# Minibinder design review: putative pterin-4-alpha-carbinolamine dehydratase

The target was a putative bacterial pterin-4-alpha-carbinolamine dehydratase.

Target sequence: MAQKKCTPCKGGVHPLDSDGIESHLKQLLGWKLQDGALTKTFTFRDYYEITAFVNAVAWIAHREDHHPDITFGYKNCRIVFITHAVKGLTENDFIAAAKVDRIFS

Starting binder sequence: SKAFRKFILSRLKNIIVAFLEKNGVDPKKVKEVKKDLKKMTAEEVIKYRPYMESLLPEKYKPILRLLLKIVAAVADAN

Co-folded model of the target and the binder:
């Protein structure tokens, strides 16, 4: 999944149904649905690690042209993906999430 | 874009320098590292890790290792 490329949401793109979401979610570790969005919280040892991580996520989001909501404090960073154009989840959300996880591989 | 990637790498370099400075590395060594990093590619930064690690107490070396793993992710090595 992390080796795929996000594609623009063009006309006629529909959100994944429950089976599609479950199938993609099984390929990820530690991501869950929260309020219809794909969510994971990452914990770090200090603020240097978390700020470096946020910058890497910004690079991935820019490269994939698919941007998460990022909320971070002193040691915790929550990453939230959703495809606003379809008010739901698409394959792009899962591709981007997998690429974020791959920072640590 | 290539310009945005360079911007992100520059920010990662600044985070590394700030981390070394915070954790008691000799200010003269920090200045040297900052000067060296400024002209390095992401690949060169990764190769510079052993020198930077040698400047830190053992308890801080794992954080530097993670910072460099993050640099590698930006270098499109993943």
């Amino acid at each position: 999944m992390a080796q795929k490329k996000c594609t623009p949401c063009k006309g006629g793109v529909h959100p994944l149904d429950s089976d599609g979401i479950e199938s993609h979610l099984k390929q990820l570790l530690g991501w869950k649905l929260q309020d219809g969005a794909l969510t994971k919280t990452f914990t770090f040892r200090d603020y240097y690690e978390i700020t470096a991580f946020v910058n890497a996520v910004a690079w991935i989001a820019h490269r994939e042209d698919h941007h998460p909501d990022i909320t971070f404090g002193y040691k915790n960073c929550r990453i939230v993906f959703i495809t606003h154009a379809v008010k739901g989840l698409t394959e792009n959300d899962f591709i981007a999430a997998a690429k974020v996880d791959r920072i640590f591989s | 874009s290539k310009a945005f990637r360079k911007f992100i790498l520059s920010r990662l370099k600044n985070i590394i320098v700030a981390f070394l400075e915070k954790n008691g590395v000799d200010p003269k060594k920090v200045k040297e590292v900052k000067k060296d990093l400024k002209k390095m590619t992401a690949e060169e930064v990764i190769k510079y890790r052993p020198y930077m690690e040698s400047l830190l107490p053992e308890k801080y070396k794992p954080i530097l290792r993670l910072l460099l793993k993050i640099v590698a992710a930006v270098a499109d090595a993943n």

Every structure and every effect on binding described here was predicted by computation, and none was measured.

## Helix 4 against the target's nonpolar surface

Step 1 made the substitution Ala73Ile in the starting design, which served as the reference. Ala73, on the binder's helix 4, rested against target Ile103. The substitution was predicted to weaken affinity greatly and was dropped. The variant had no reliable bound position, so its contacts could not be read. Isoleucine branches right next to the backbone, and that rigid bulk may have fitted poorly on this face of the helix.

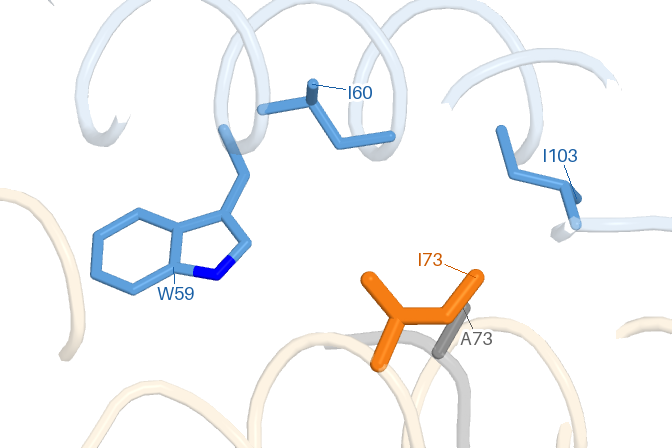
Ala73Ile is shown with the old side chain in gray, the new one in orange, and target Trp59, Ile60 and Ile103 in blue. Only one of the repeated predictions is pictured each time, with dashes for its possible hydrogen bonds; the description keeps to bonds found in a majority of the models.

Step 2 tried Val74Tyr at the next binder position, where valine touched target Ala56 and Trp59. Given this substitution, the variant was expected to fall far short of the reference, and valine stayed. The binder could no longer be placed with confidence. A small residue facing an alanine suggests closely approaching helices, probably with too little room between them for a tyrosine ring.

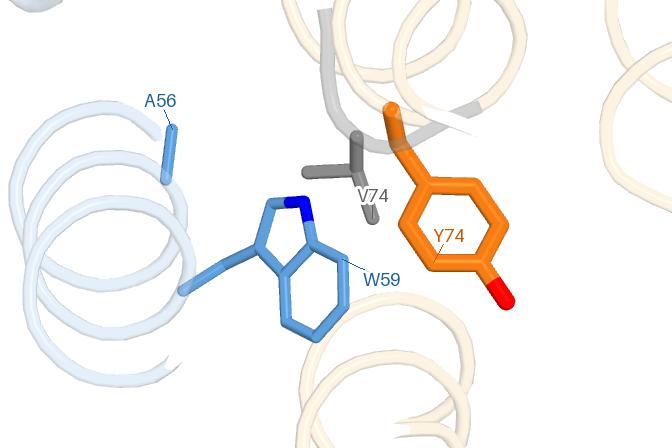
Val74Tyr is shown beside target Ala56 and Trp59, with the variant laid onto the earlier design's pose.

## Helix 1 and the binder's C-terminal stretch

Step 3 introduced Ala18Leu on helix 1, where the alanine only grazed target Tyr48. Relative to the reference, this made a much poorer predicted binder, and it was set aside. No dependable complex emerged. A light contact need not mean spare space, and leucine may have crowded the tyrosine or the binder side chains around it.

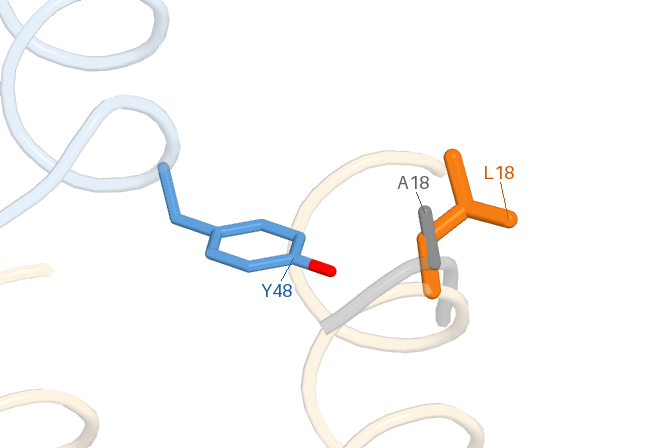
Ala18Leu is shown next to target Tyr48.

Step 4 changed the binder's terminal loop residue with Asn78Ser. The asparagine had no consistent contact with the target. Predicted affinity stayed about as it was, and the reference kept Asn78. Serine formed no lasting contact either, as might be expected when one small polar residue replaces another at a chain end.

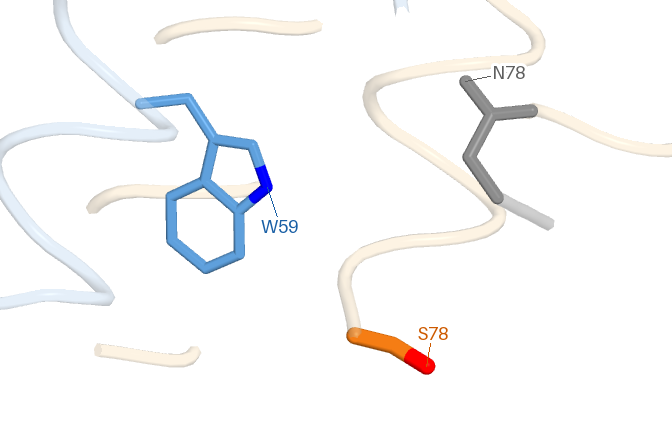
Asn78Ser is shown with target Trp59, with the old binder laid onto the new pose.

Step 5 tested Phe4Trp near the start of helix 1, where the phenylalanine lay against target Trp59 and His62. With tryptophan there, the variant was expected to bind far less well than the reference and was not kept. Its placement on the target was uncertain. Both residues are aromatic, so the likelier difficulty was the size and shape of the fused double ring.

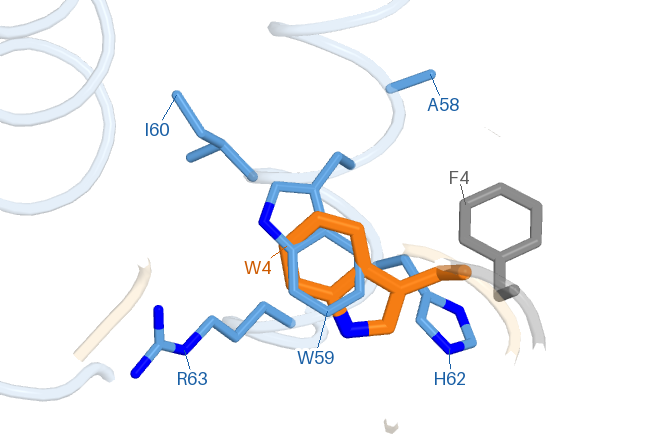
Phe4Trp is shown near target Trp59, His62 and Arg63, with the variant laid onto the earlier design's pose.

Step 6 made Ile8Leu one turn further along, at a binder position touching target Asn55 and Trp59. Compared with the reference, the result was a far weaker binder in the prediction, so isoleucine remained. There was no trustworthy complex to inspect. Because the two residues are isomers, the loss suggests that the position of the branch mattered, and that hydrophobic volume alone was insufficient.

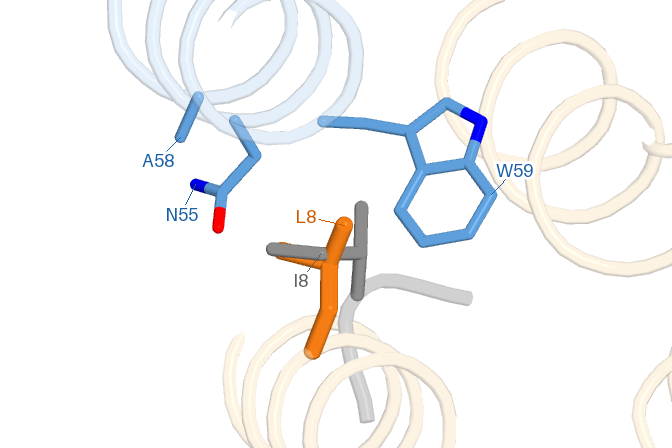
Ile8Leu is shown with target Asn55, Ala58 and Trp59.

Step 7 returned to helix 4 with Lys69Ala. The lysine leaned on target Phe104 and hydrogen-bonded to that residue's backbone. Computed affinity dropped sharply, and the substitution was discarded. Although no clear bound arrangement was obtained, alanine has neither the long aliphatic stem nor the amino group of lysine. Losing either could have mattered, and this step did not separate them.

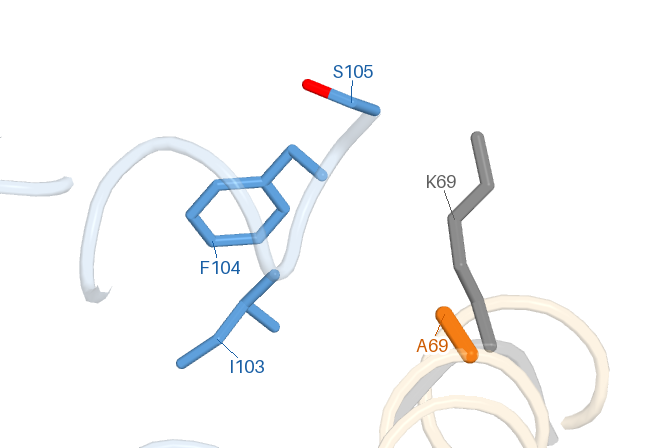
Lys69Ala is shown with target Ile103, Phe104 and Ser105, with the variant laid onto the earlier design's pose.

Step 8 placed Leu12Val in the middle of helix 1, where leucine met target Ala52. Given Leu12Val, the variant was expected to trail the reference by a wide margin, and leucine was retained. The prediction did not settle on a binding geometry. Valine is shorter and less favorable in a helix, so it may have failed to reach the small alanine or unsettled the binder's backbone.

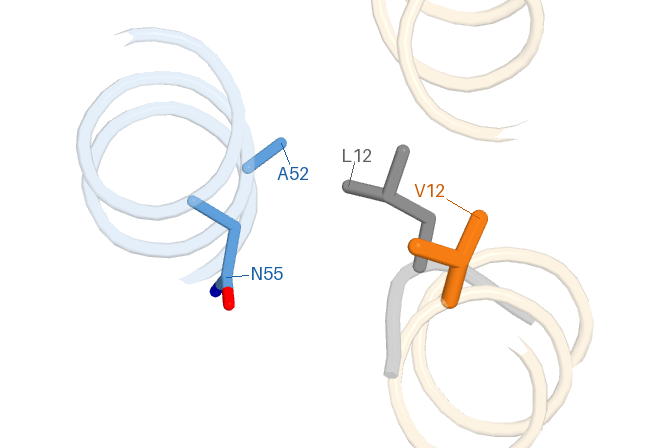
Leu12Val is shown opposite target Ala52 and Asn55.

## The charged patch around target Glu49

Step 9 examined Ile63Ser near the beginning of helix 4. The isoleucine sat against two acidic target residues, Asp46 and Glu49. Relative to the reference, the substitution made a far better predicted binder, and this variant became the new reference. Ser63 stayed in contact with target Glu49 and formed hydrogen bonds to both it and target Arg45. The likely reason was a closer chemical match. A hydrocarbon side chain shields carboxylates from water while offering them no partner, whereas a small hydroxyl side chain can both donate and accept hydrogen bonds.

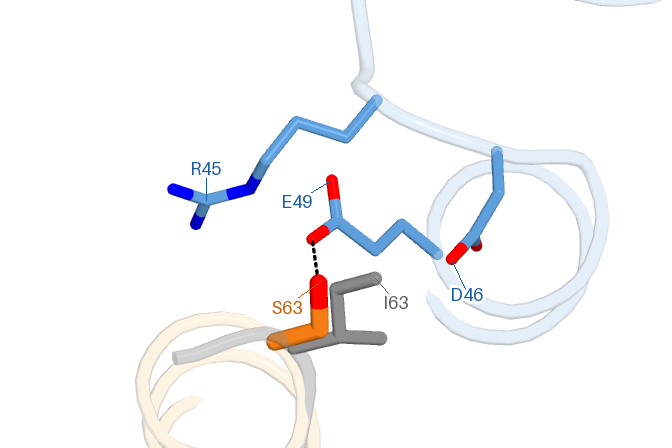
Ile63Ser is shown with target Arg45, Asp46 and Glu49.

## Along the target helix from Tyr48 to Trp59

Step 10 added Arg5Glu to the reference, which now carried Ser63. The arginine, on helix 1, lay against target Trp59. The substitution weakened predicted affinity and was left behind. Glu5 still touched the same tryptophan, so the contacts alone did not explain the difference. One possibility is that the electron-rich indole ring favored a positively charged neighbor over a carboxylate.

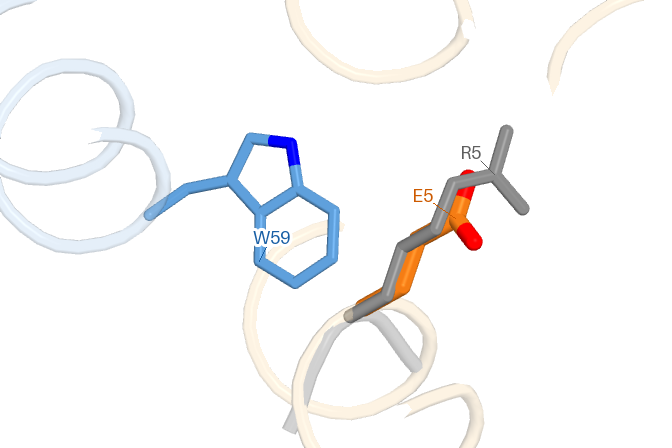
Arg5Glu is shown beside target Trp59.

Step 11 tried Lys22Arg at the far end of helix 1, where lysine contacted target Tyr48. This variant was expected to roughly equal the reference in binding, and Lys22 stayed. Arginine rested on the same tyrosine. Both side chains are long and positively charged, and they appeared to serve interchangeably here.

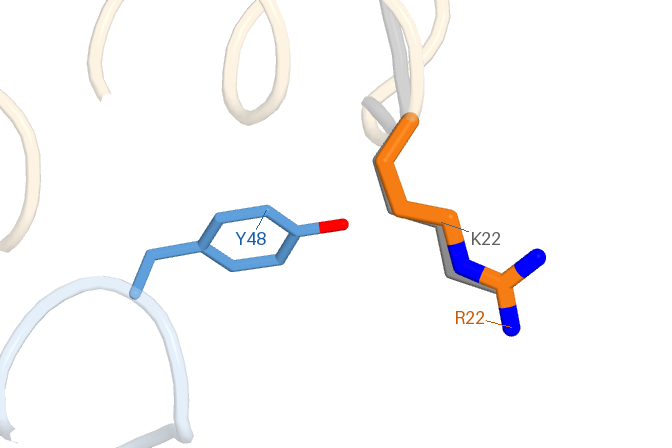
Lys22Arg is shown against target Tyr48.

Step 12 made Ile15Met on helix 1, where the isoleucine nestled among target Tyr48, Thr51 and Ala52. Against the reference, the variant was modelled as a much poorer binder and was rejected. It could not be positioned reliably on the target. The compact, branched isoleucine probably filled this site in a way that the longer, more flexible methionine could not reproduce.

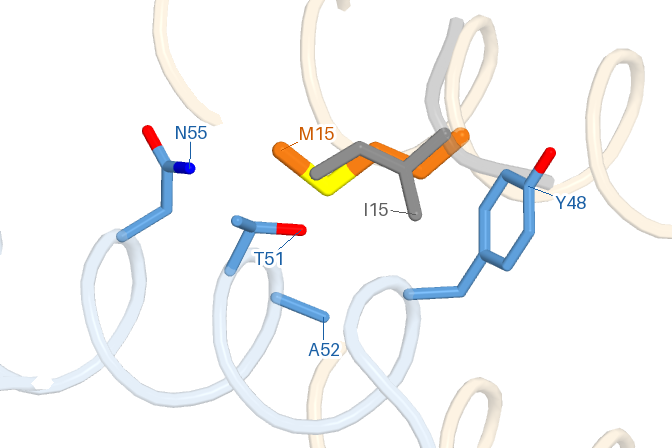
Ile15Met is shown among target Tyr48, Thr51, Ala52 and Asn55.

Step 13 tested Leu67Val on helix 4, where leucine only brushed target Tyr48, Glu49 and Ala52. The change lowered computed affinity, and the reference stood. Val67 made contact with target Ala52, and binder Ser63 gained a hydrogen bond to target Asp46. These added contacts did not account for the decline. Valine may have supported helix 4 or the binder's own packing less well than leucine did.

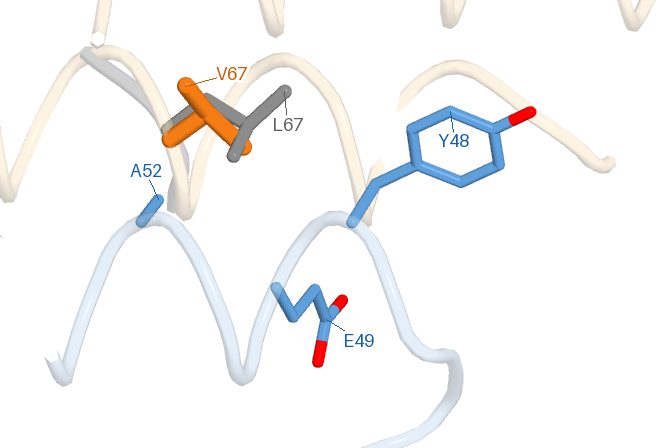
Leu67Val is shown with target Tyr48, Glu49 and Ala52.

Step 14 introduced Arg11Asn on helix 1. The arginine both touched target Asn55 and hydrogen-bonded to it. Given Arg11Asn, the variant was expected to surpass the reference, and it took over that role, carrying Arg11Asn/Ile63Ser. Asn11 made the same kinds of contact with the same target residue, so no new partner explained the gain. A short amide may have formed the hydrogen bond with less loss of freedom than a long, mobile arginine.

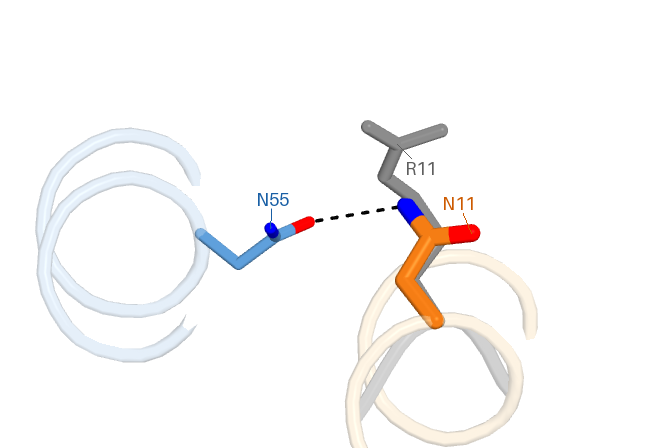
Arg11Asn is shown facing target Asn55.

## Helix 4 near target Ile103 and Arg63

Step 15 revisited binder position 73 with Ala73Phe. The alanine still contacted target Ile103. Relative to the reference, this made a better predicted binder, and the substitution was carried forward with the earlier two. Phe73 kept the contact with target Ile103 and also reached target Ile60 and Arg102, while binder Lys69 gained a hydrogen bond to the backbone of target Ser105. The ring plausibly covered surface that alanine could not reach. The contrast with Ala73Ile suggests that bulk was accepted when it lay beyond an unbranched first carbon, although the two substitutions were made in different references.

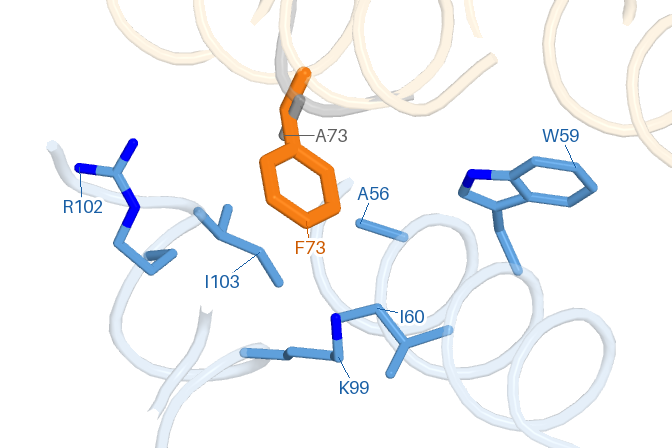
Ala73Phe is shown with surrounding target residues, including Trp59, Ile60, Arg102 and Ile103.

Step 16 tried Ala77Glu at the end of helix 4, where alanine made only glancing contact with target Arg63. Predicted affinity was left essentially unchanged, so the reference kept Ala77. Glu77 formed a hydrogen bond with that arginine involving the backbone. At a probably exposed helix end, competition from water may have cancelled any benefit from the bond or from the opposite charges.

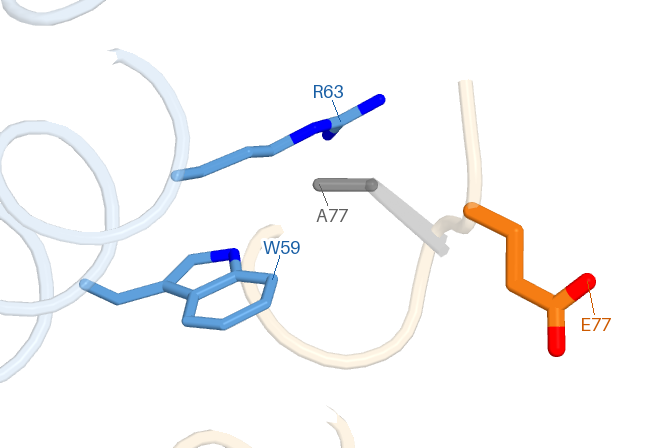
Ala77Glu is shown near target Trp59 and Arg63.

## The interface as a whole

The best design of the series was Arg11Asn/Ile63Ser/Ala73Phe. It was predicted to bind far better than the starting design, and its interface was modelled with confidence.

Final binder sequence: SKAFRKFILSNLKNIIVAFLEKNGVDPKKVKEVKKDLKKMTAEEVIKYRPYMESLLPEKYKPSLRLLLKIVAFVADAN

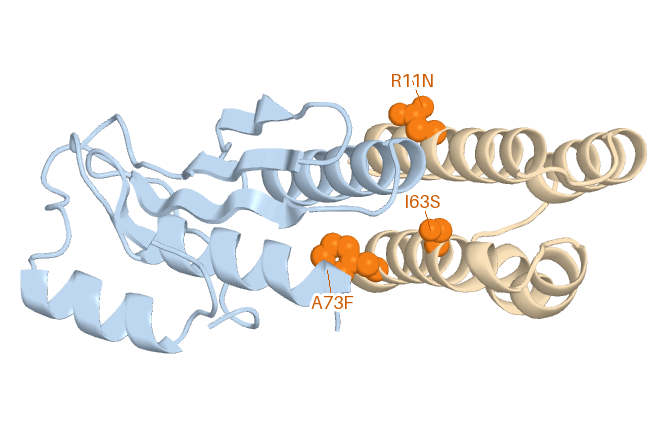
The whole final complex is shown with the target in pale blue, the binder in pale orange, and the side chains that differ from the start as orange spheres.

On helix 1, the predictions favored a closely fitted row of nonpolar side chains. Binder Phe4 met target Trp59 and His62, binder Ile8 met target Asn55 and Trp59, and binder Leu12 and Ile15 covered the area around target Ala52. The one conservative substitution tried at each of these positions caused a large predicted loss. Target Tyr48 was contacted by binder Ala18, Phe19 and Lys22. Among those, position 18 favored alanine over leucine, position 22 accepted lysine or arginine, and Phe19 was never varied. Arginine was preferred to glutamate at binder position 5, and a short amide to arginine at position 11, opposite target Asn55.

On helix 4, the predictions favored a small hydrogen-bonding residue at position 63, the site of the largest gain. In the final complex, binder Ser63 retained its bond to target Glu49, though the one to target Arg45 was no longer seen. Leucine was preferred to valine at binder position 67, and lysine to alanine at position 69, beside the target's C terminus. Binder position 73 did best with an aromatic ring reaching target Ile60, Arg102 and Ile103, and position 74 with a compact valine. Binder Leu66 contacted target Phe44, Glu49 and Phe104, and binder Ile70 contacted target Ala52 and Ile103, but no alternatives to either were tested.

Overall, the predictions favored preserving the shapes of the nonpolar residues on helix 1, meeting target Glu49 and Asn55 with short polar side chains, and placing a phenyl ring at binder position 73. They weighed against enlarging binder positions 4, 18 and 74, reshaping 8 and 15, shortening 12, 67 and 69, reversing the charge at 5, and putting isoleucine at 63 or 73.